The target is an SprT-like domain-containing protein from the Parcubacteria group.

Target sequence: MIKYRYNLIKDLKNHIDVLMSLRELKKLPVTIHYPNPWETLKLIFIRPKIDYQCDKDITCYWKSAGTGGSYFPPDEIYVCPRETSYTVEEIVKHEIIHLEHEHEVQGMTHEEKEAYIISKENS

Starting minibinder sequence: MTIEEALAVFRRAKARVNSGDESRPDDEEEEAIVLLLYLALINGDEDKIREVGKYYRKFFGPRY

The predicted pose of the binder on its target:
């Protein structure tokens, strides 16, 4: 079962990680979308239609900054609902598949891991 | 949590770490560290970024 939640502290940690990464890299070409207060309020009420069946109890936390999705084993995913390259459903499925296969990708590079997960999405 | 409360909680967390108790922060300490660092980052307060960021990276740093 997938539960959808918003937690301000978890969202702020995501903001912090992005801001600190930008400071360390001294790179500015990456545009980070920061929501206005109205968009943050909307995050509480987002409920996507997901036809992907999941046996685990997973919590999806909405995030307001950073890339479209991430995961935190064993049972958390983080999704930015304003991602425009992928639907929210596609992002949620992708991150759940990461959680399901975490034990199989130990030791892989980021690129190897993503390719492996994409192969599992297509099977 | 107010800024004054967050500062008080952070001072206690610093004191316990300095005394050798480096256990992972409880929810109250985590909230304080996160709020203070976020505010320092958006305000460009370099001294606070450095000071609070040290504890943030210590306890919540890179995920493996």
């Amino acid at each position: 079962m997938i539960k959808y939640r918003y937690n301000l502290i978890k969202d702020l940690k995501n903001h912090i990680d992005v801001l600190m990464s930008l400071r360390e890299l001294k790179k500015l070409p990456v545009t980070i979308h920061y929501p206005n207060p109205w968009e943050t309020l909307k995050l509480i009420f987002i409920r996507p239609k997901i036809d992907y069946q999941c046996d685990k109890d997973i919590t999806c936390y909405w995030k307001s900054a950073g890339t479209g999705g991430s995961y935190f084993p064993p049972d958390e995913i983080y999704v930015c609902p304003r991602e425009t390259s992928y639907t929210v459903e596609e992002i949620v499925k992708h991150e759940i598949i990461h959680l399901e296969h975490e034990h199989e990708v130990q030791g892989m590079t980021h690129e190897e891991k993503e390719a492996y997960i994409i192969s599992k999405e297509n099977s | 949590m107010t800024i004054e409360e967050a500062l008080a909680v952070f001072r206690r967390a610093k004191a316990r770490v300095n005394s050798g108790d480096e256990s992972r922060p409880d929810d109250e300490e985590e909230e304080a560290i996160v709020l203070l660092l976020y505010l320092a980052l958006i305000n460009g307060d370099e001294d606070k970024i450095r000071e609070v960021g040290k504890y943030y990276r210590k306890f919540f740093g890179p995920r493996y």

Every structure described here, and every gain, loss or lack of change in binding, is a computational estimate rather than a measurement.

The Y64->S variant is predicted to bind more strongly than the starting design. Neither the large tyrosine nor the small serine at the binder's C-terminus holds a steady contact with the target. Elsewhere, binder Y56 gains a hydrogen bond to the backbone of target K13, so any benefit may be indirect. This variant becomes the baseline, the best design so far and the one on which further substitutions are made.

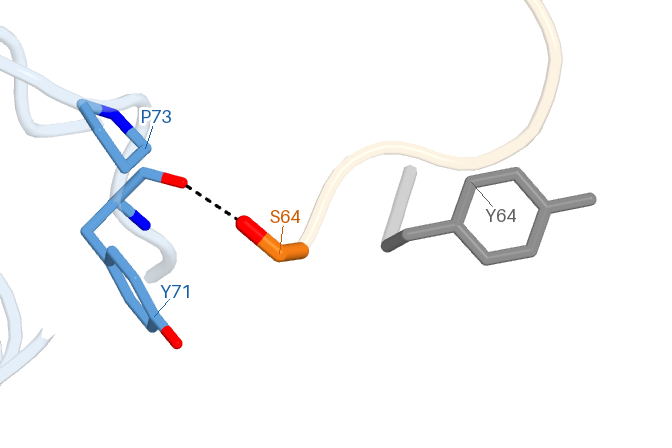
Y64->S near target Y71 and P73, with the old binder laid onto the new pose, the old side chain gray, the new one orange and target residues blue. Throughout, dashed lines are the polar contacts of just the one model drawn; the text counts only contacts that most of the models share.

Calculations indicate that L41->V with I49->W strongly disfavors complex formation. In the baseline, L41 in the binder's second helix rests on a hydrophobic patch of target I16, L19 and M20, while I49 in the third helix grazes target R23. The variant has no reliable pose. Valine may be too short for the patch, or tryptophan too bulky for its place, but the pair cannot separate these explanations.

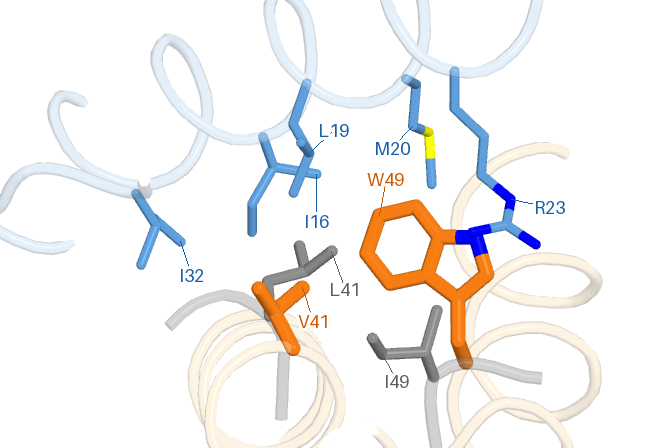
L41->V and I49->W with target I16, L19, M20, R23 and I32.

For I49->T with R63->V, predicted affinity is about the same. Threonine, branched at the beta carbon like isoleucine, sits more fully against target R23. Valine in the binder's C-terminal loop removes a positive charge near target K13 but makes no lasting contact, and binder Y56 loses its hydrogen bond to the K13 backbone. These changes may cancel or may each matter little. The baseline stands.

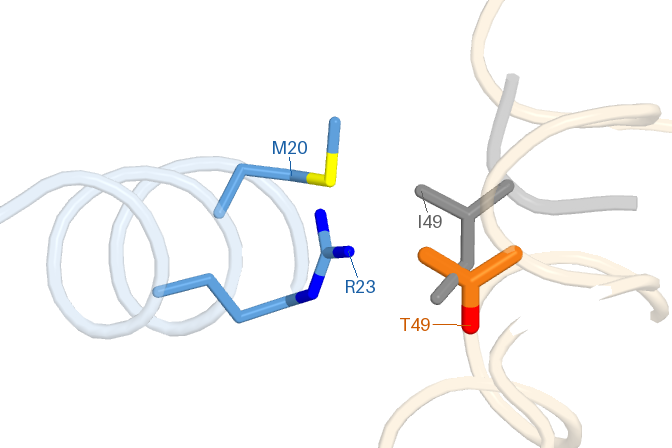
I49->T with target M20 and R23.

The modelled interaction of the L41->F, E46->L variant loses strength against the baseline. Phenylalanine keeps target L19 and M20 but lets go of I16, and leucine in the third helix cannot replace the salt bridge from binder E46 to target R23. Binder Y56 picks up target M20, while binder Y38 loses target L19. Either altered packing or the missing charge pair could account for the decline, and neither substitution is kept.

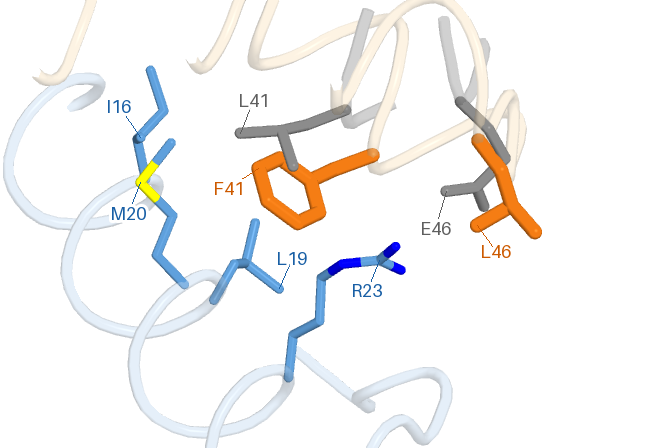
L41->F and E46->L with target I16, L19, M20 and R23.

R63->Y is computed to be roughly neutral toward complex formation. It again removes the positive charge near target K13, and the tyrosine finds no steady partner. That repulsion apparently costs little in this pose, so the baseline keeps its arginine.

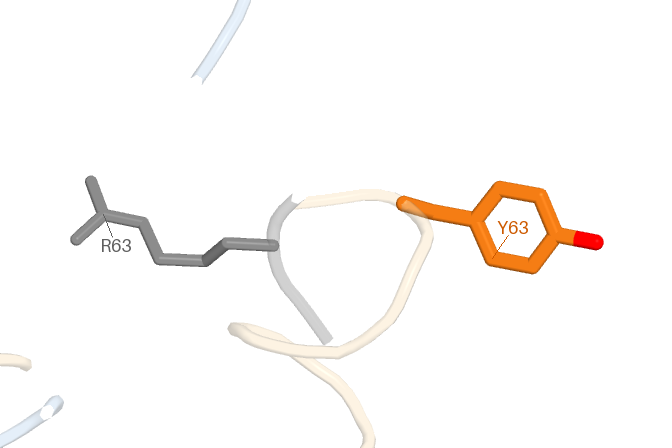
R63->Y, with the old binder laid onto the new pose and no target residue near enough to draw.

With Y56->F and G61->Q, predicted affinity improves. In the third helix, Y56 lies against target I16 and hydrogen bonds to D17 and the K13 backbone. Phenylalanine gives up those bonds and packs against K13 and I16. In the following loop, where glycine has no steady contact, glutamine supplies a new hydrogen bond to target D17.

The pose also shifts: binder R24 meets target F72, binder E30 gains packing and a salt bridge with target K10, and binder Y38 leaves target H15. Handing D17 to the loop may let the binder settle more favorably, although neither substitution can be credited alone. Both enter the baseline.

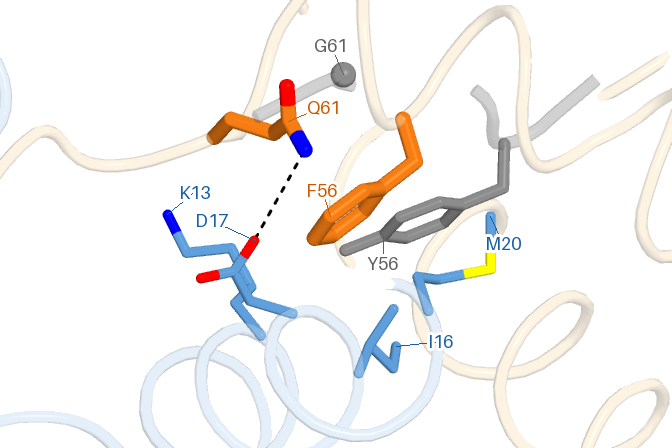
Y56->F and G61->Q with target K13, I16, D17 and M20.

The R24->Y, L37->M variant is predicted to interact more weakly than this baseline. Binder R24, in the loop before the second helix, now lies on target F72, hydrogen bonds to the P73 backbone and forms a salt bridge with E76. Tyrosine preserves only the F72 contact. Methionine in the second helix keeps leucine's contact with target I16 and adds M20.

Binder Q61, R63 and S64 also lose links to target D17, E102 and K113, respectively. The lost polar interactions plausibly outweigh the added packing, and the pair is dropped.

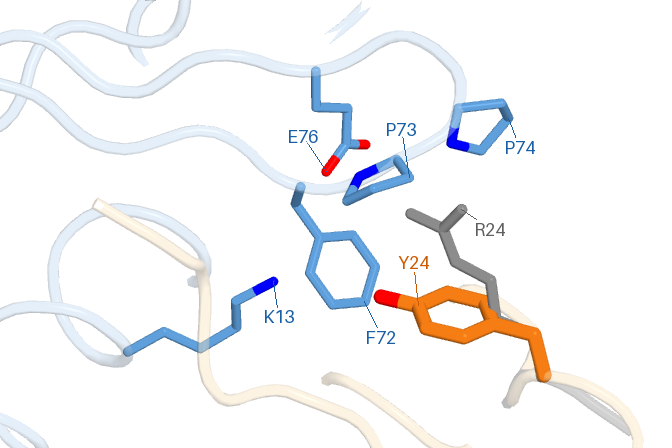
R24->Y with target K13, F72, P73, P74 and E76.

Calculations indicate that F56->I strongly disfavors the complex. Phenylalanine covers target K13 and I16, whereas isoleucine yields no dependable pose. Since both tyrosine and phenylalanine support a modelled complex, this site appears to need the reach and flat face of an aromatic ring, beyond simple hydrophobicity. F56 stays.

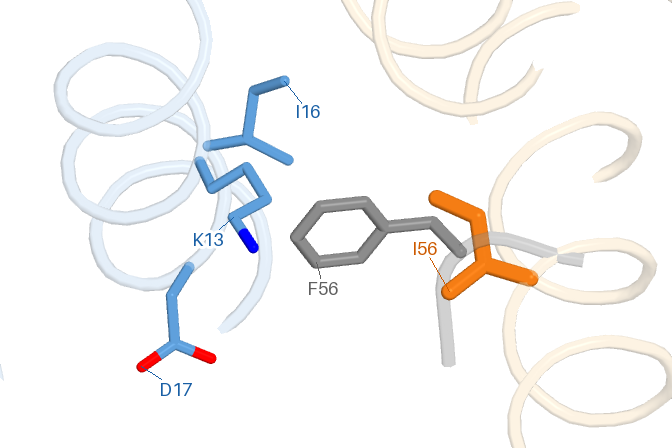
F56->I with target K13, I16 and D17, the variant laid onto the earlier design's pose.

For L37->K with R57->I, predicted affinity falls sharply. In the baseline, binder L37 touches target I16, and R57 in the third helix forms a salt bridge with target E24. The variant cannot be placed on the target with confidence. Putting a charge against a hydrophobic surface and removing a charge pair could each be costly, and both substitutions are discarded.

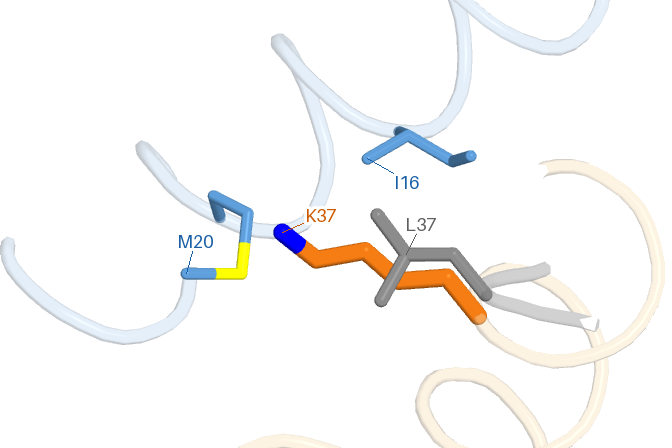
L37->K with target I16 and M20.

The I49->L variant loses a great deal of predicted strength against the baseline. Isoleucine packs against target M20 in the current pose, but leucine has no steady contact. Binder L41 also loses target M20, binder L35 loses target I9, and binder E30 no longer packs on target K10. Leucine is an isomer of isoleucine, so shape is the likely cause. The earlier tolerance of threonine fits a preference for beta branching, though that variant had another pose and a second substitution. I49 is retained.

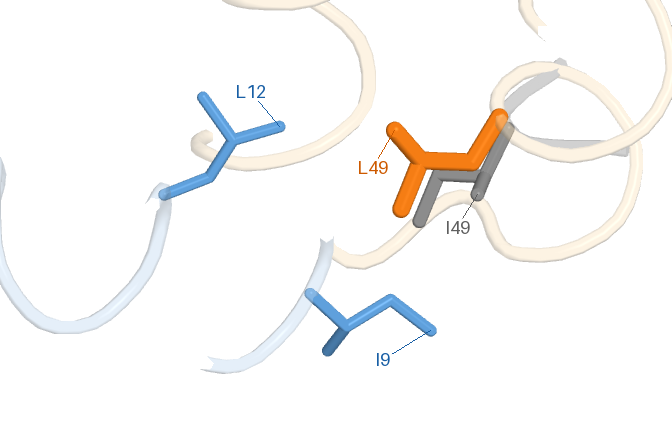
I49->L with target I9 and L12, the old binder laid onto the new pose.

In the calculations, L41->M with P62->N disfavors complex formation. Methionine, like phenylalanine before it, holds target L19 and M20 but misses I16. Asparagine in the C-terminal loop brushes target N14, S70, Y71 and F72 as proline does, and adds a light touch on D17.

Binder R24 gains contacts with target D75 and E76, and binder F56 with target D17. However, binder Q61 loses its hydrogen bond to D17, and binder R63 no longer rests on target P73 and E102. A poorer fit at position 41 or a looser loop without proline could be responsible. The baseline is unchanged.

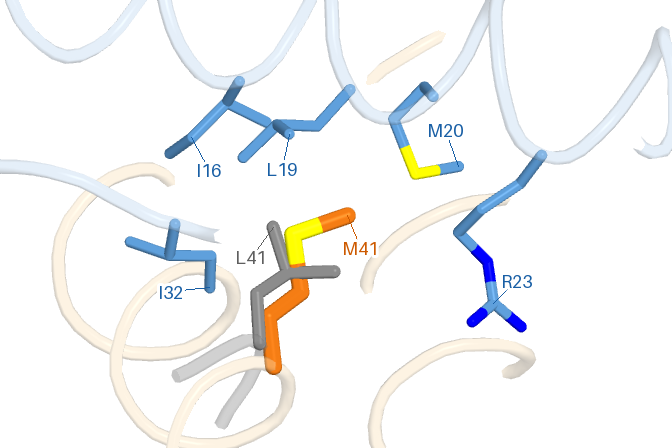
L41->M with target I16, L19, M20, R23 and I32.

For Q61->S, predicted affinity is reduced. Glutamine hydrogen bonds to target D17, while serine, also polar but probably too short, makes no steady contact. The backbone hydrogen bond from binder S64 to target K113 disappears too. This single substitution suggests that Q61 helps anchor the whole C-terminal loop, and the glutamine stays.

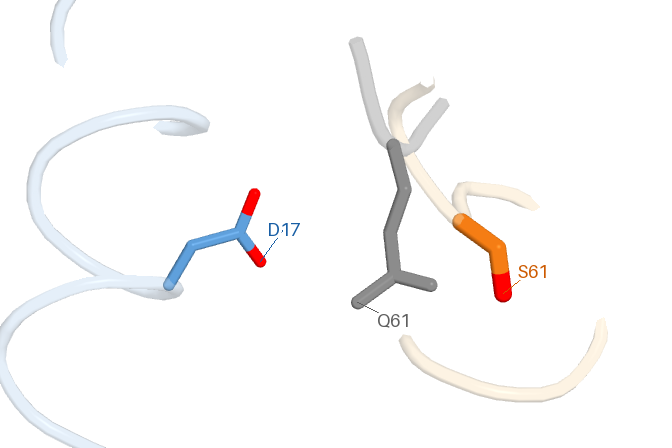
Q61->S with target D17.

The modelled interaction of the A13->F, R63->K variant gains strength over the baseline. Binder position 13, in the first helix, has no steady target contact with either side chain. Lysine preserves arginine's backbone-to-backbone hydrogen bond with target Y71, its packing on Y71 and P73, and its salt bridge with E102, losing only the packing against E102.

The gains lie elsewhere. Binder R24 adds a salt bridge with target D75, and binder Y38 meets target Y34 and hydrogen bonds to the H33 backbone. A subtle repositioning may explain this, but which substitution drives it is unresolved. Both are carried into the baseline.

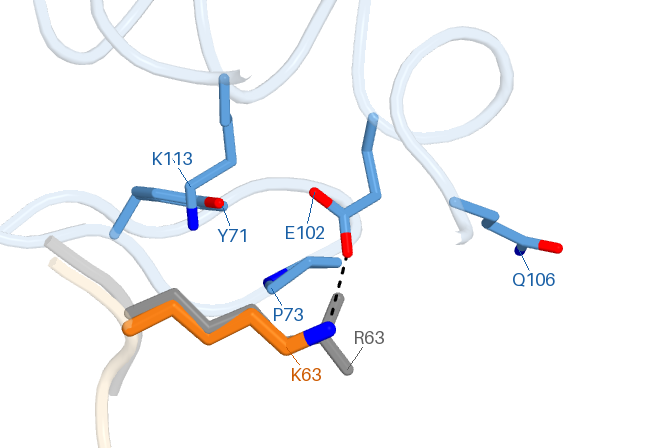
R63->K with target Y71, P73, E102, Q106 and K113.

Calculations find F59->W with F60->I about neutral toward complex formation. At the end of the third helix, either aromatic residue at position 59 only skims target F72. Position 60 hydrogen bonds to target K13 through its own backbone, so isoleucine keeps that bond while adding some packing. Binder K63 gains packing on target E102, and binder Y38 loses its bond to target H33. With no clear net benefit, the pair is not adopted.

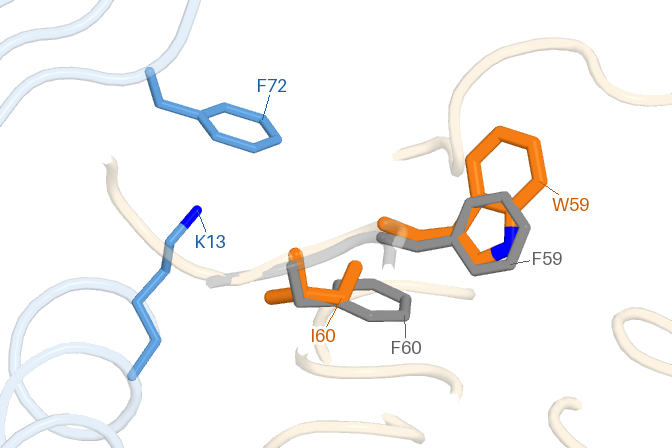
F59->W and F60->I with target K13 and F72.

For N18->D, predicted affinity is essentially unaltered. Neither the amide nor the acid at this first-helix position engages the target steadily. Binder E30 loses packing on target K13 and binder Y38 loses its bond to target H33, apparently at little cost. The baseline keeps N18.

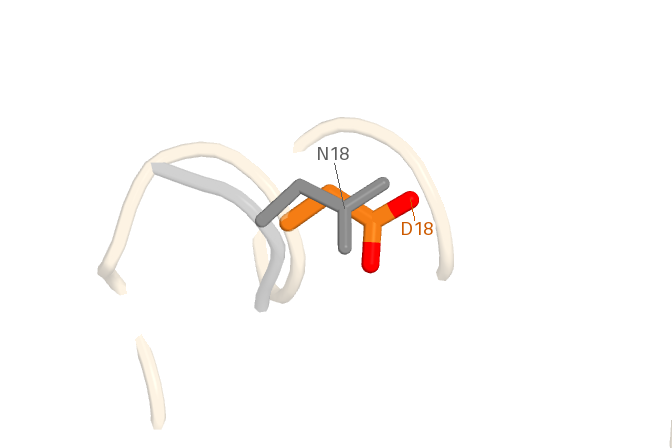
N18->D, with no target residue near enough to draw.

The E29->Q variant roughly keeps the predicted strength of the baseline. This second-helix position has no steady target contact, charged or neutral. Binder Y38 trades its bond to target H33 for packing on L19, and binder I49 loses target M20. Such contacts can evidently shift with little computed effect, and the substitution is not kept.

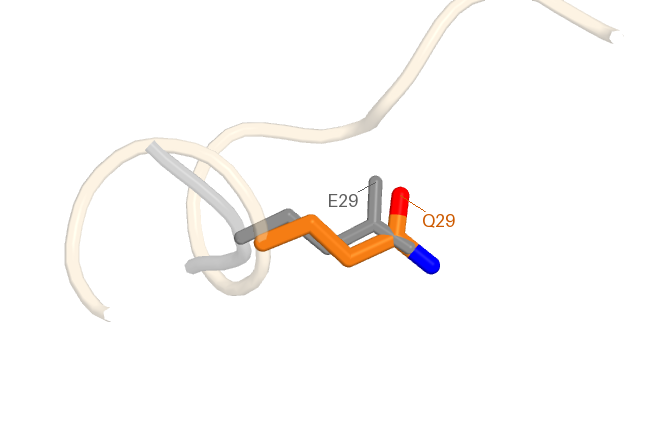
E29->Q, with no target residue close enough to be shown.

S19->A with K48->M is computed to leave complex formation about as favorable as before. These positions, in the binder's first and third helices, make no lasting target contact before or after, which probably explains why less polar side chains change so little. The baseline stands.

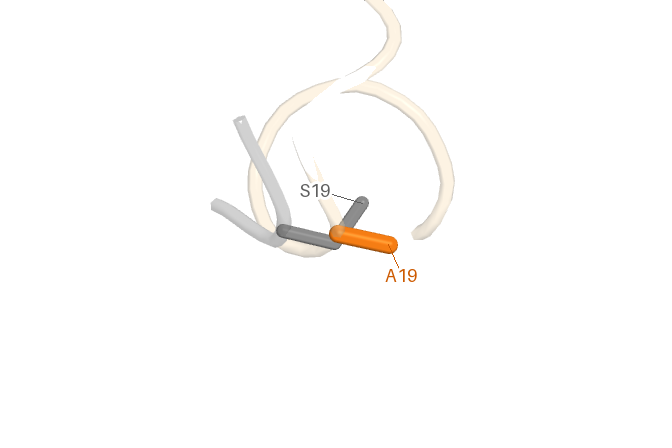
S19->A, with no target residue within drawing range.

The best design overall therefore carries A13->F, Y56->F, G61->Q, R63->K and Y64->S. It is predicted to bind far better than the starting design, with a confidently modelled interface.

Final sequence: MTIEEALAVFRRFKARVNSGDESRPDDEEEEAIVLLLYLALINGDEDKIREVGKYFRKFFQPKS

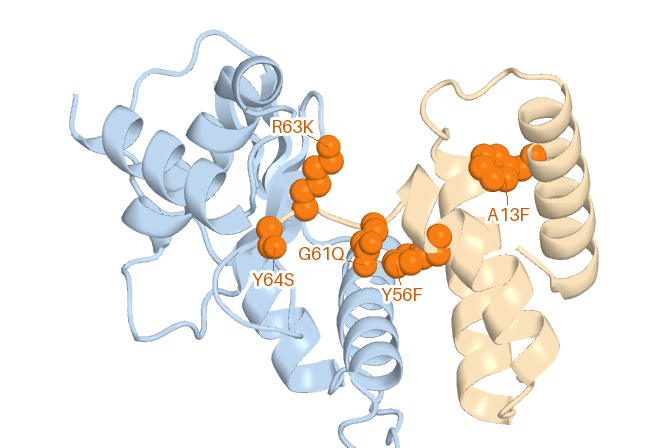
The whole final complex, with the target pale blue, the binder pale orange and side chains that differ from the start as orange spheres.

The predictions favor a binder that covers the target's helical surface of I9, L12, I16, L19 and M20 with well-fitted hydrophobic side chains. Binder V34, L37, Y38, L41, I49 and F56 provide that cover, while Y38 and I42 extend it to the target loop at I32 and Y34. Single substitutions argue most clearly for an aromatic ring at 56 and for isoleucine over leucine at 49. Leucine looks preferable at 37 and 41, though its alternatives appear only in paired substitutions.

Around this patch, the models favor complementary polar groups: a glutamine at 61 long enough to reach target D17, binder R24 facing target D75 and E76, binder E30 facing target K10 and K13, binder E46 facing target R23, and binder R57 facing target E24. The binder's C-terminal loop lies along target Y71 and P73, with a positive side chain at 63 meeting target E102 and the backbone of S64 meeting target K113. Binder positions 18, 19, 29, 48, 59 and 60 tolerate the changes tried. The predictions caution against reshaping the central hydrophobic side chains, placing charge among them, shortening Q61, or giving up the surrounding salt bridges.